# Reviewing a minibinder against CheY

The target is the chemotaxis protein CheY from Synergistota, a member of the response regulator family that controls bacterial swimming.

Target sequence: MAMRALVVEDDHISAMVIQEILLLMGSADVAENGLVAVEKFRDALERGEPYDCIFLDIMMPKMDGHETLEHIRGIEQERGIWGLDAVKVVMITALGDFDNVKKSFRGQCDAYLVKPIRREKILSAVRDLGFDVP

The binder is a 64-residue minibinder that meets it with two helices and the loop between them.

Starting design: SFVNEIDEEEELNKFFKKARLTREKYPVESSPIGRKLNELLIKEMDALVKFLKIVRFLKKIINQ

In silico complex, binder last:
Amino acid sequence: MAMRALVVEDDHISAMVIQEILLLMGSADVAENGLVAVEKFRDALERGEPYDCIFLDIMMPKMDGHETLEHIRGIEQERGIWGLDAVKVVMITALGDFDNVKKSFRGQCDAYLVKPIRREKILSAVRDLGFDVP
Amino acid sequence: SFVNEIDEEEELNKFFKKARLTREKYPVESSPIGRKLNELLIKEMDALVKFLKIVRFLKKIINQ
Repeated sequence: MAMRALVVEDDHISAMVIQEILLLMGSADVAENGLVAVEKFRDALERGEPYDCIFLDIMMPKMDGHETLEHIRGIEQERGIWGLDAVKVVMITALGDFDNVKKSFRGQCDAYLVKPIRREKILSAVRDLGFDVP
Repeated sequence: SFVNEIDEEEELNKFFKKARLTREKYPVESSPIGRKLNELLIKEMDALVKFLKIVRFLKKIINQ
């Protein structure tokens, strides 16, 4: 069963690296900021093709990763989506700031990765979330 | 040296996994027990962060 992923990252090169790794497990779209991410998430739900996993950078202009997560979980709450059906969210940051960690946890993310994001980190995170890794 | 063996990211992700599995089994949205477990998990996260702050500080001193 193919994993549908969304990579939310304003740095184009970082996004492509993460996307390329995730394509090994299914499909992966890119959103350049939180506003686009929320739109893509909502559109995928409306099409009946929801994302399974989101890799979400915290530090982004306009709408940061914490705000983005809040909106995504809000959309799920409106739709009665929770538990096993909720999208798995991996937060990504350049800095291991514990305030960001606590905020990410309270926002109900499922994993937290510090840059640089190497192939093994992504594969380990996806495996730990219960997805098949080739 | 003992302090340097502690991997902050690994410890955090072990906890995130525990929390995820708990929330999948007892969703906050569907039950009072799920809400109580989430309150406990928040307290445990705060304690883990407090511990990891101490670890980071000690690593700084040892590795100067």

The site on CheY includes a helix bearing F98, V101, K102 and F105, a strand running from A111 to V114, and a loop with W82 and L84. Charged target residues such as K88, D110 and K121 also line it. Binder helix 1 follows the strand and reaches the target helix, binder helix 2 lies along that helix, and the binder loop sits by W82.

Nothing here is measured: all structures and outcomes are predictions. Mutations are always in the binder. Each candidate is made from the best design so far and compared with it, and its mutations carry forward only if it improves on that design.

## 1. S30K

With S30K, predicted affinity stays about the same. Binder S30, in the loop, only grazes the target's W82, whereas the longer lysine rests against it. A lysine's carbon chain can lie comfortably on an aromatic ring, but this added contact brings no evident benefit, and the starting design stays.

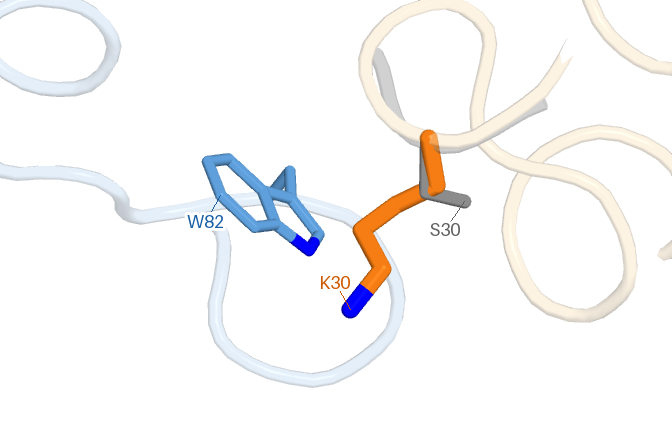
S30K beside W82, with the old side chain gray, the new one orange and the target's residues blue. The close-ups each come from a single predicted structure, whose polar contacts are dashed; some don't hold up in repeat predictions, and the text doesn't count them.

## 2. E24P and I42M

Combining E24P and I42M weakens the modelled interaction. In helix 1, E24 touches the target's L84 and forms a salt bridge with K88; proline holds neither contact and also tends to disrupt helices. In helix 2, M42 reaches the target's F105 better than isoleucine does, but binder L41 loses that ring. Proline is a plausible culprit, though the pair does not isolate it.

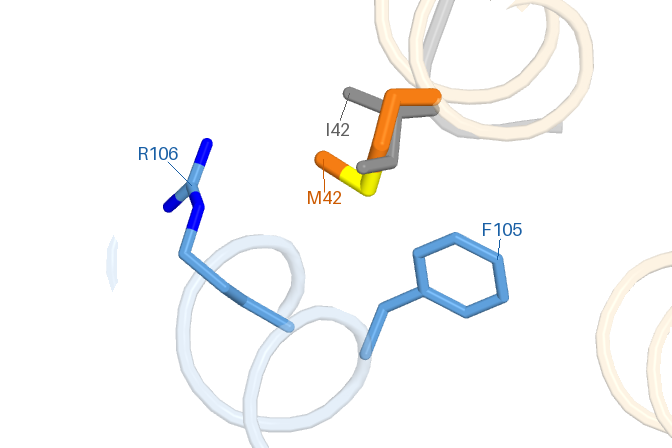
I42M with the target's F105 and R106.

## 3. R56V

Predicted affinity falls with R56V. Late in helix 2, R56 lies against the target's F98 and hydrogen bonds to the backbone of G96. Valine keeps the ring contact but has no side-chain donor for the bond. Gains elsewhere, including binder L12 reaching F98, do not compensate, which suggests that arginine's reach and polar tip matter here.

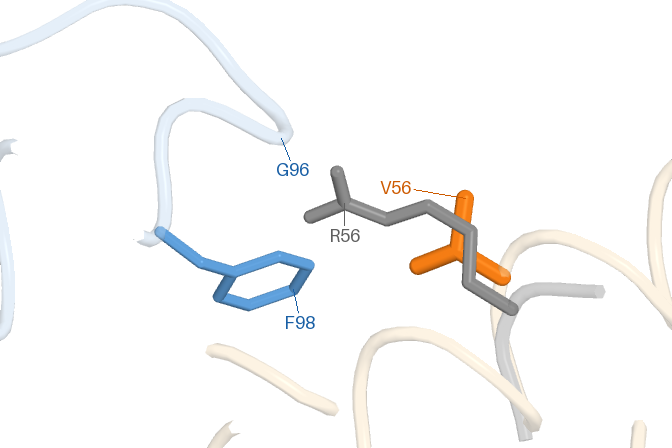
R56V with the target's G96 and F98.

## 4. K53I

K53I leaves the modelled interaction essentially unchanged, so it is not kept. Lysine and isoleucine both meet the target's F98 from helix 2. The contact seems to need only some side-chain carbon, and a fully hydrophobic residue adds nothing apparent.

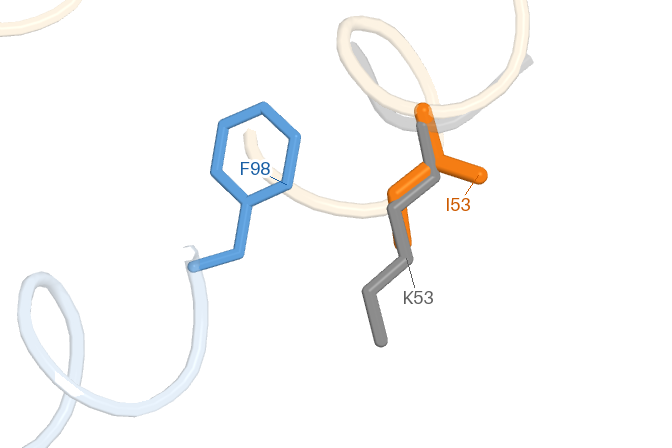
K53I with the target's F98.

## 5. E8R and F15W

The candidate with E8R and F15W is less likely to bind, by the model. Both sit in helix 1: R8 settles against the target's F98, which E8 only brushes, and W15 keeps the contact with F105. Binder L12 and M45 gain contacts, but V49 and K53 come away from F98, and V49 also leaves K102. The larger side chains may shift how helix 2 sits, although either mutation could be responsible.

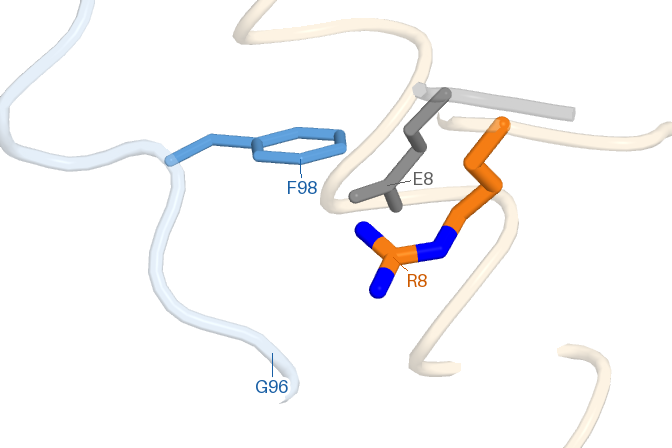
E8R with the target's G96 and F98.

## 6. R23L and M45W

R23L together with M45W makes the design far less likely to bind, by the model. Beforehand, R23 in helix 1 touches the target's F105, and M45 in helix 2 fits against V101 and F105. The variant cannot be placed reliably on the target, so its contacts are unknown. A rigid tryptophan may not fit where flexible methionine does, but losing the arginine could also contribute.

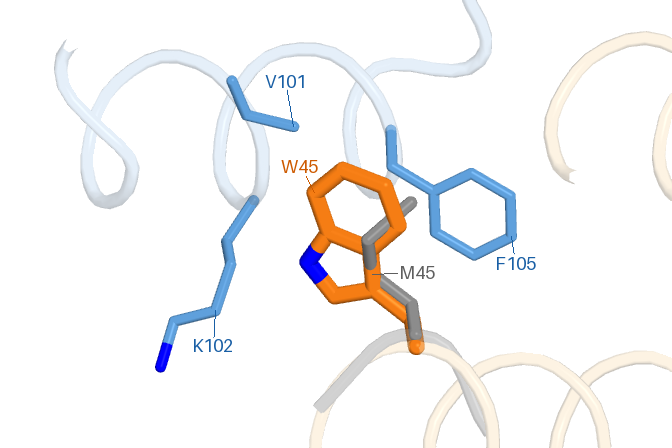
M45W with the target's V101, K102 and F105, the variant laid onto the earlier design's pose.

## 7. A47R and K53E

With A47R and K53E, predicted affinity rises, and this becomes the best design so far. Both are in helix 2. Position 47 has no lasting target contact before or after, and E53 touches the target's F98 just as lysine does. Binder L12 also reaches F98.

These contacts do not readily explain the gain. Arginine and glutamate might stabilize the helix, or the reversed charge at 53 might suit the target helix with its K102. Neither mutation can be credited alone, and both carry forward.

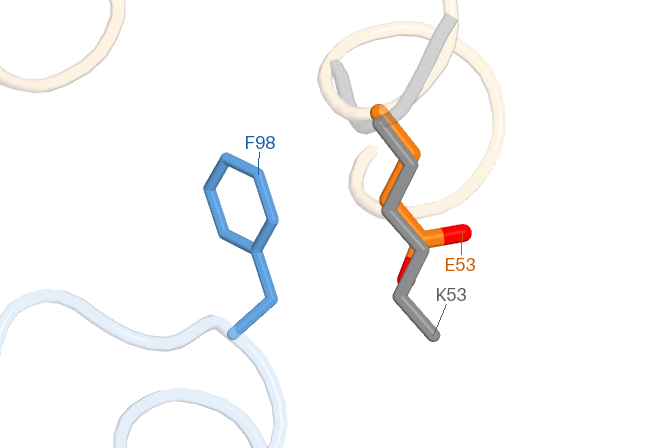
K53E with the target's F98.

## 8. E24D and L52N

The modelled interaction gets weaker with E24D and L52N. The shorter D24 keeps the salt bridge to the target's K88 and the contact with L84, but no longer reaches G83. In helix 2, N52 still touches F98, offering the ring a polar amide in place of leucine's hydrocarbon. Despite some new contacts elsewhere, binder L12 leaves F98 and F16 loses the target's D110 and A111. This candidate alone cannot separate the two mutations.

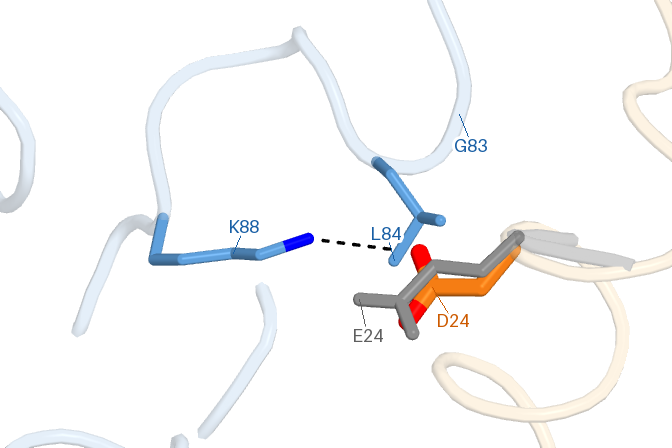
E24D with the target's G83, L84 and K88.

## 9. F15L

F15L strengthens the modelled interaction and carries forward into a new best design so far. Leucine keeps helix 1 against the target's F105 with less bulk. Binder F16 now also reaches the target's S104, P27 reaches G83, and M45 regains V101, while the L12 contact with F98 and the D46 salt bridge to R106 disappear. A smaller side chain probably lets its neighbours settle more closely around F105.

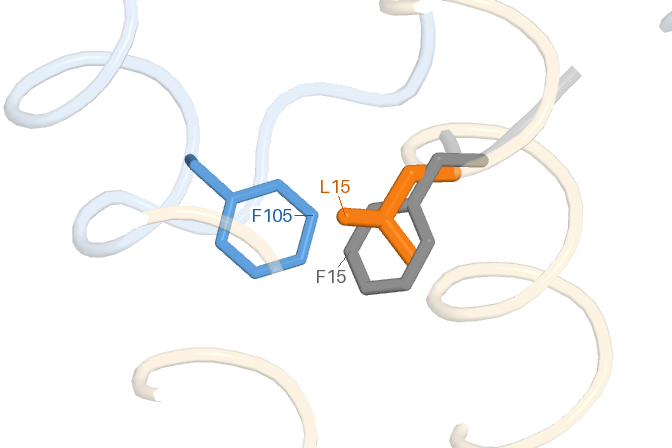
F15L with the target's F105.

## 10. L15V

Predicted affinity barely moves with L15V, and leucine stays. Valine still touches the target's F105, although binder E9 loses its hydrogen bond to the V114 backbone. Position 15 appears content with a modest aliphatic side chain, and shrinking it further offers no advantage.

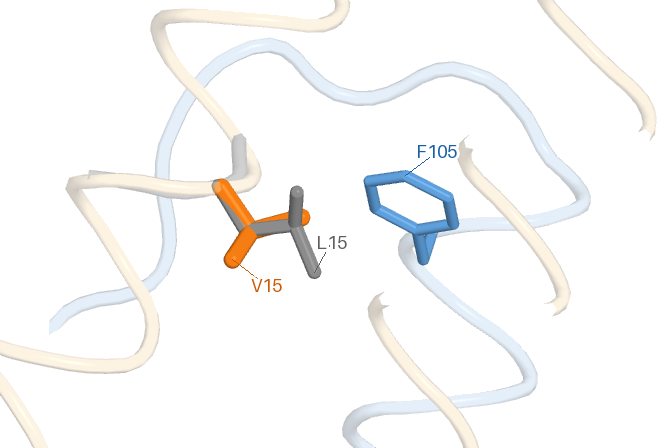
L15V with the target's F105.

## 11. V49E

V49E lowers predicted affinity. From helix 2, V49 sits against the target's F98 and K102. Glutamate keeps both contacts and forms a salt bridge with K102, as binder D46 now does too, but it also comes close to the target's negatively charged D99. That repulsion, plus the cost of partly burying a charge, probably outweighs the new pairing.

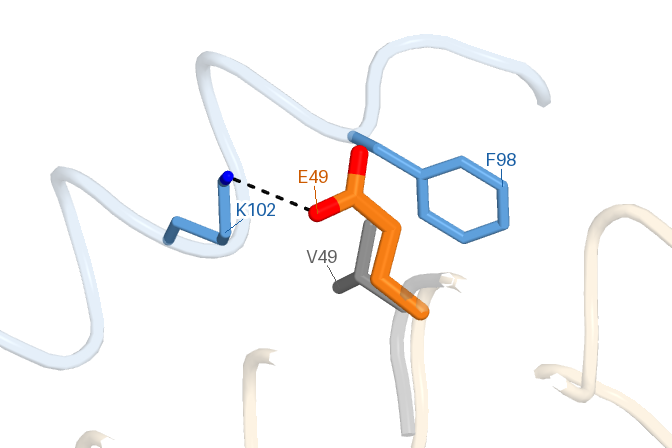
V49E with the target's F98 and K102.

## 12. R47K

R47K makes no real difference to the modelled interaction, so arginine remains. Neither side chain holds a contact with the target from this spot on helix 2. Because both are positive, the swap does not test whether the charge itself helps.

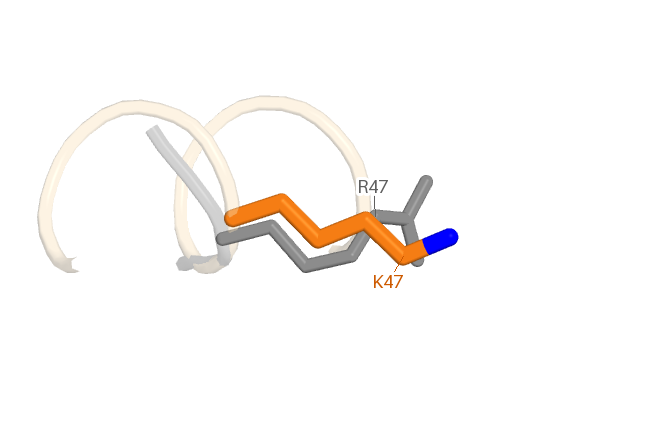
R47K, with no target residue close enough to be drawn.

## 13. E9M and E29W

With E9M and E29W, the design is about as likely to bind as before, by the model, and neither is kept. In helix 1, E9 touches the target's L113, hydrogen bonds to the V114 backbone and pairs with K121; methionine simply rests on V114. In the loop, W29 keeps the contact with W82 and adds the target's Q77. Binder E24 also loses its salt bridge to K88. Added nonpolar contact may offset the lost polar bonds, or neither change may matter much.

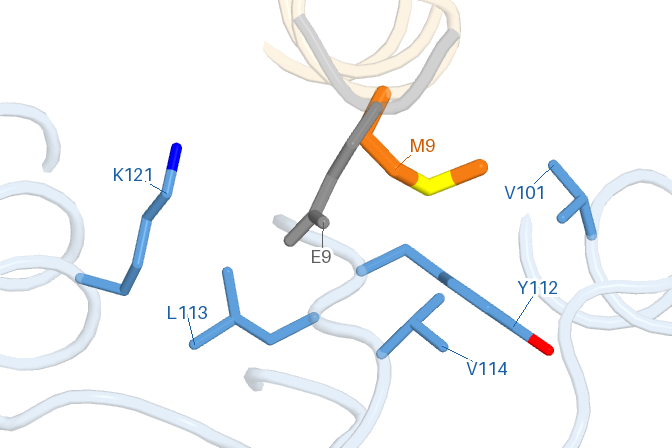
E9M with the target's V101, Y112, L113, V114 and K121.

## 14. A19F and I42E

Predicted affinity falls sharply with A19F and I42E. A19 in helix 1 and I42 in helix 2 both touch the target's F105. The much larger F19 extends to Q108, while E42 puts a charge beside the ring and loses isoleucine's contact with R106. Binder L15 comes off F105, and F16 off D110 and A111. Crowding, a poorly placed charge or both could be disturbing this hydrophobic cluster.

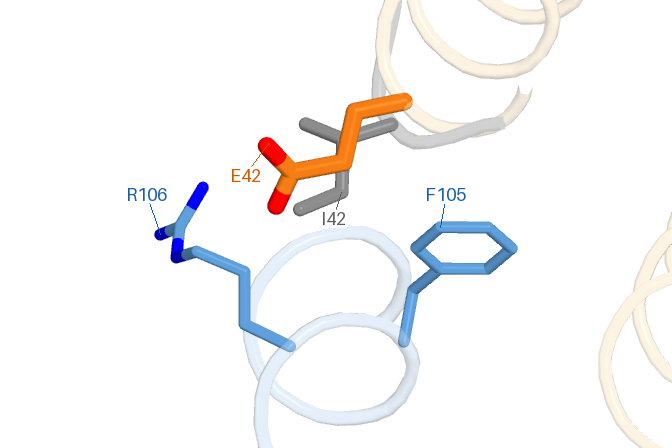
I42E with the target's F105 and R106.

## 15. E24D

On its own, E24D leaves predicted affinity about level, and glutamate stays. Aspartate again holds the target's K88 and L84 while giving up G83, and binder E9 slips off L113. Either acid seems to serve here. That points to L52N as the likelier cause of the loss in candidate 8, though the background now includes F15L.

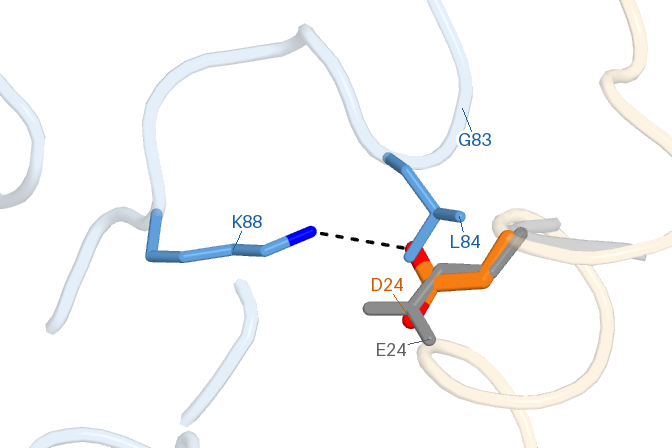
E24D with the target's G83, L84 and K88.

## 16. L21K

The modelled interaction holds steady with L21K, which is not carried forward. Neither leucine nor lysine at this helix 1 position stays in touch with the target. A charge is therefore tolerated here, as is usual away from an interface.

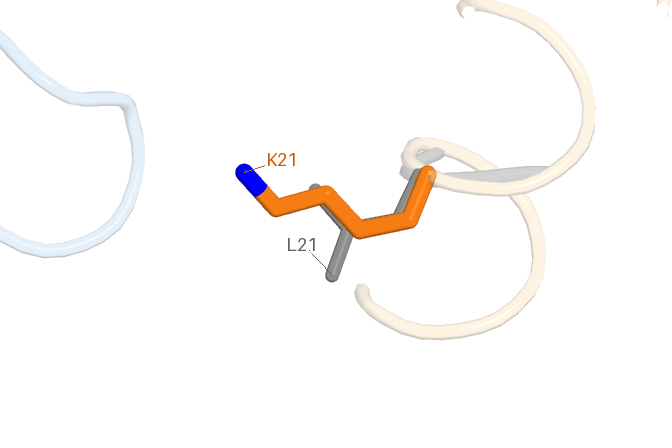
L21K, with no target residue close enough to be drawn.

## 17. L12I

L12I has no clear effect on predicted affinity, so leucine remains. In helix 1, L12 touches the target's V101, and isoleucine reaches both V101 and F98. The two similarly sized hydrophobic residues seem interchangeable, and contact between position 12 and F98 has come and gone without tracking the outcomes.

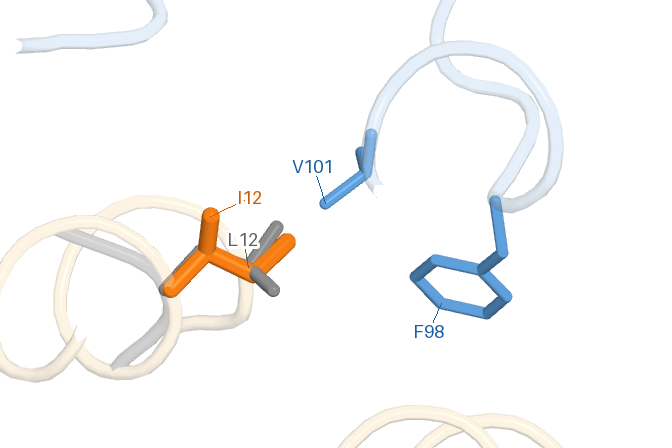
L12I with the target's F98 and V101.

## 18. F16W and R23Q

The modelled interaction becomes much weaker with F16W and R23Q. Binder F16 nestles among the target's V101, S104, F105 and C109 to Y112. Tryptophan keeps these neighbours and adds a hydrogen bond to the C109 backbone. Further along helix 1, R23 now touches Q108 and forms a salt bridge with D110, whereas glutamine loses the bridge and only skims Q108.

Contacts also shift elsewhere, with binder R20 leaving K88. An oversized ring, the lost charge pair or both may explain the drop, and the new hydrogen bond does not rescue it.

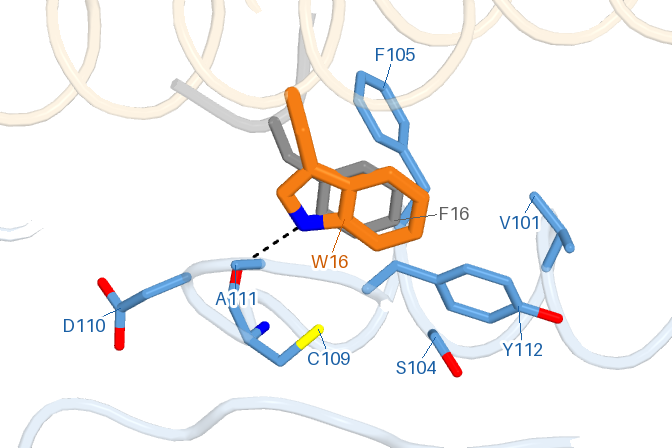
F16W with the target's V101, S104, F105 and C109 to Y112.

## The resulting design

The best design overall is candidate 9, carrying F15L, A47R and K53E. By the model, it is far more likely to bind than the starting design, and its interface is predicted with confidence.

Final design: SFVNEIDEEEELNKLFKKARLTREKYPVESSPIGRKLNELLIKEMDRLVKFLEIVRFLKKIINQ

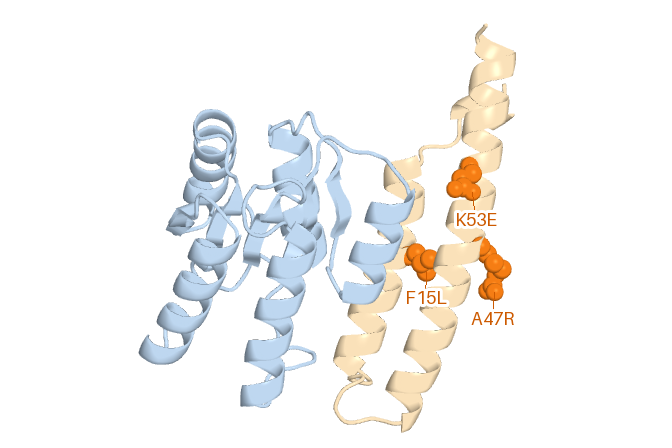
The whole final complex, with the target pale blue, the binder pale orange and the side chains that differ from the start as orange spheres.

## What this target wants

The predictions favor a close hydrophobic fit around the target's F98, V101 and F105. Binder F16 fills the space between the target's helix and strand, L12 covers V101, and A19, L41, I42 and M45 surround F105. Position 15 does better with leucine or valine than with phenylalanine. V49 and L52 cover F98 and are best kept nonpolar, while position 53 accepts varied chemistry.

Polar contacts frame this core. The predictions favor arginine at 56 to reach the G96 backbone, and an acid of either length at 24 suits K88. Binder R23 pairs with D110, R20 bonds to the D128 backbone and N13 to the Y112 backbone, though none is tested alone. Binder E9 links to V114 and K121 but appears replaceable. R47 and E53 help as a pair, for uncertain reasons.

The predictions argue against an acid at 49, near the target's D99. They also caution against larger aromatics at 15, 16, 19 and 45, a charge at 42, proline at 24 and loss of arginine at 23, although each of these appears only alongside another mutation. Extra contact around W82 brings no evident gain, and a new salt bridge or hydrogen bond is no guarantee of higher predicted affinity.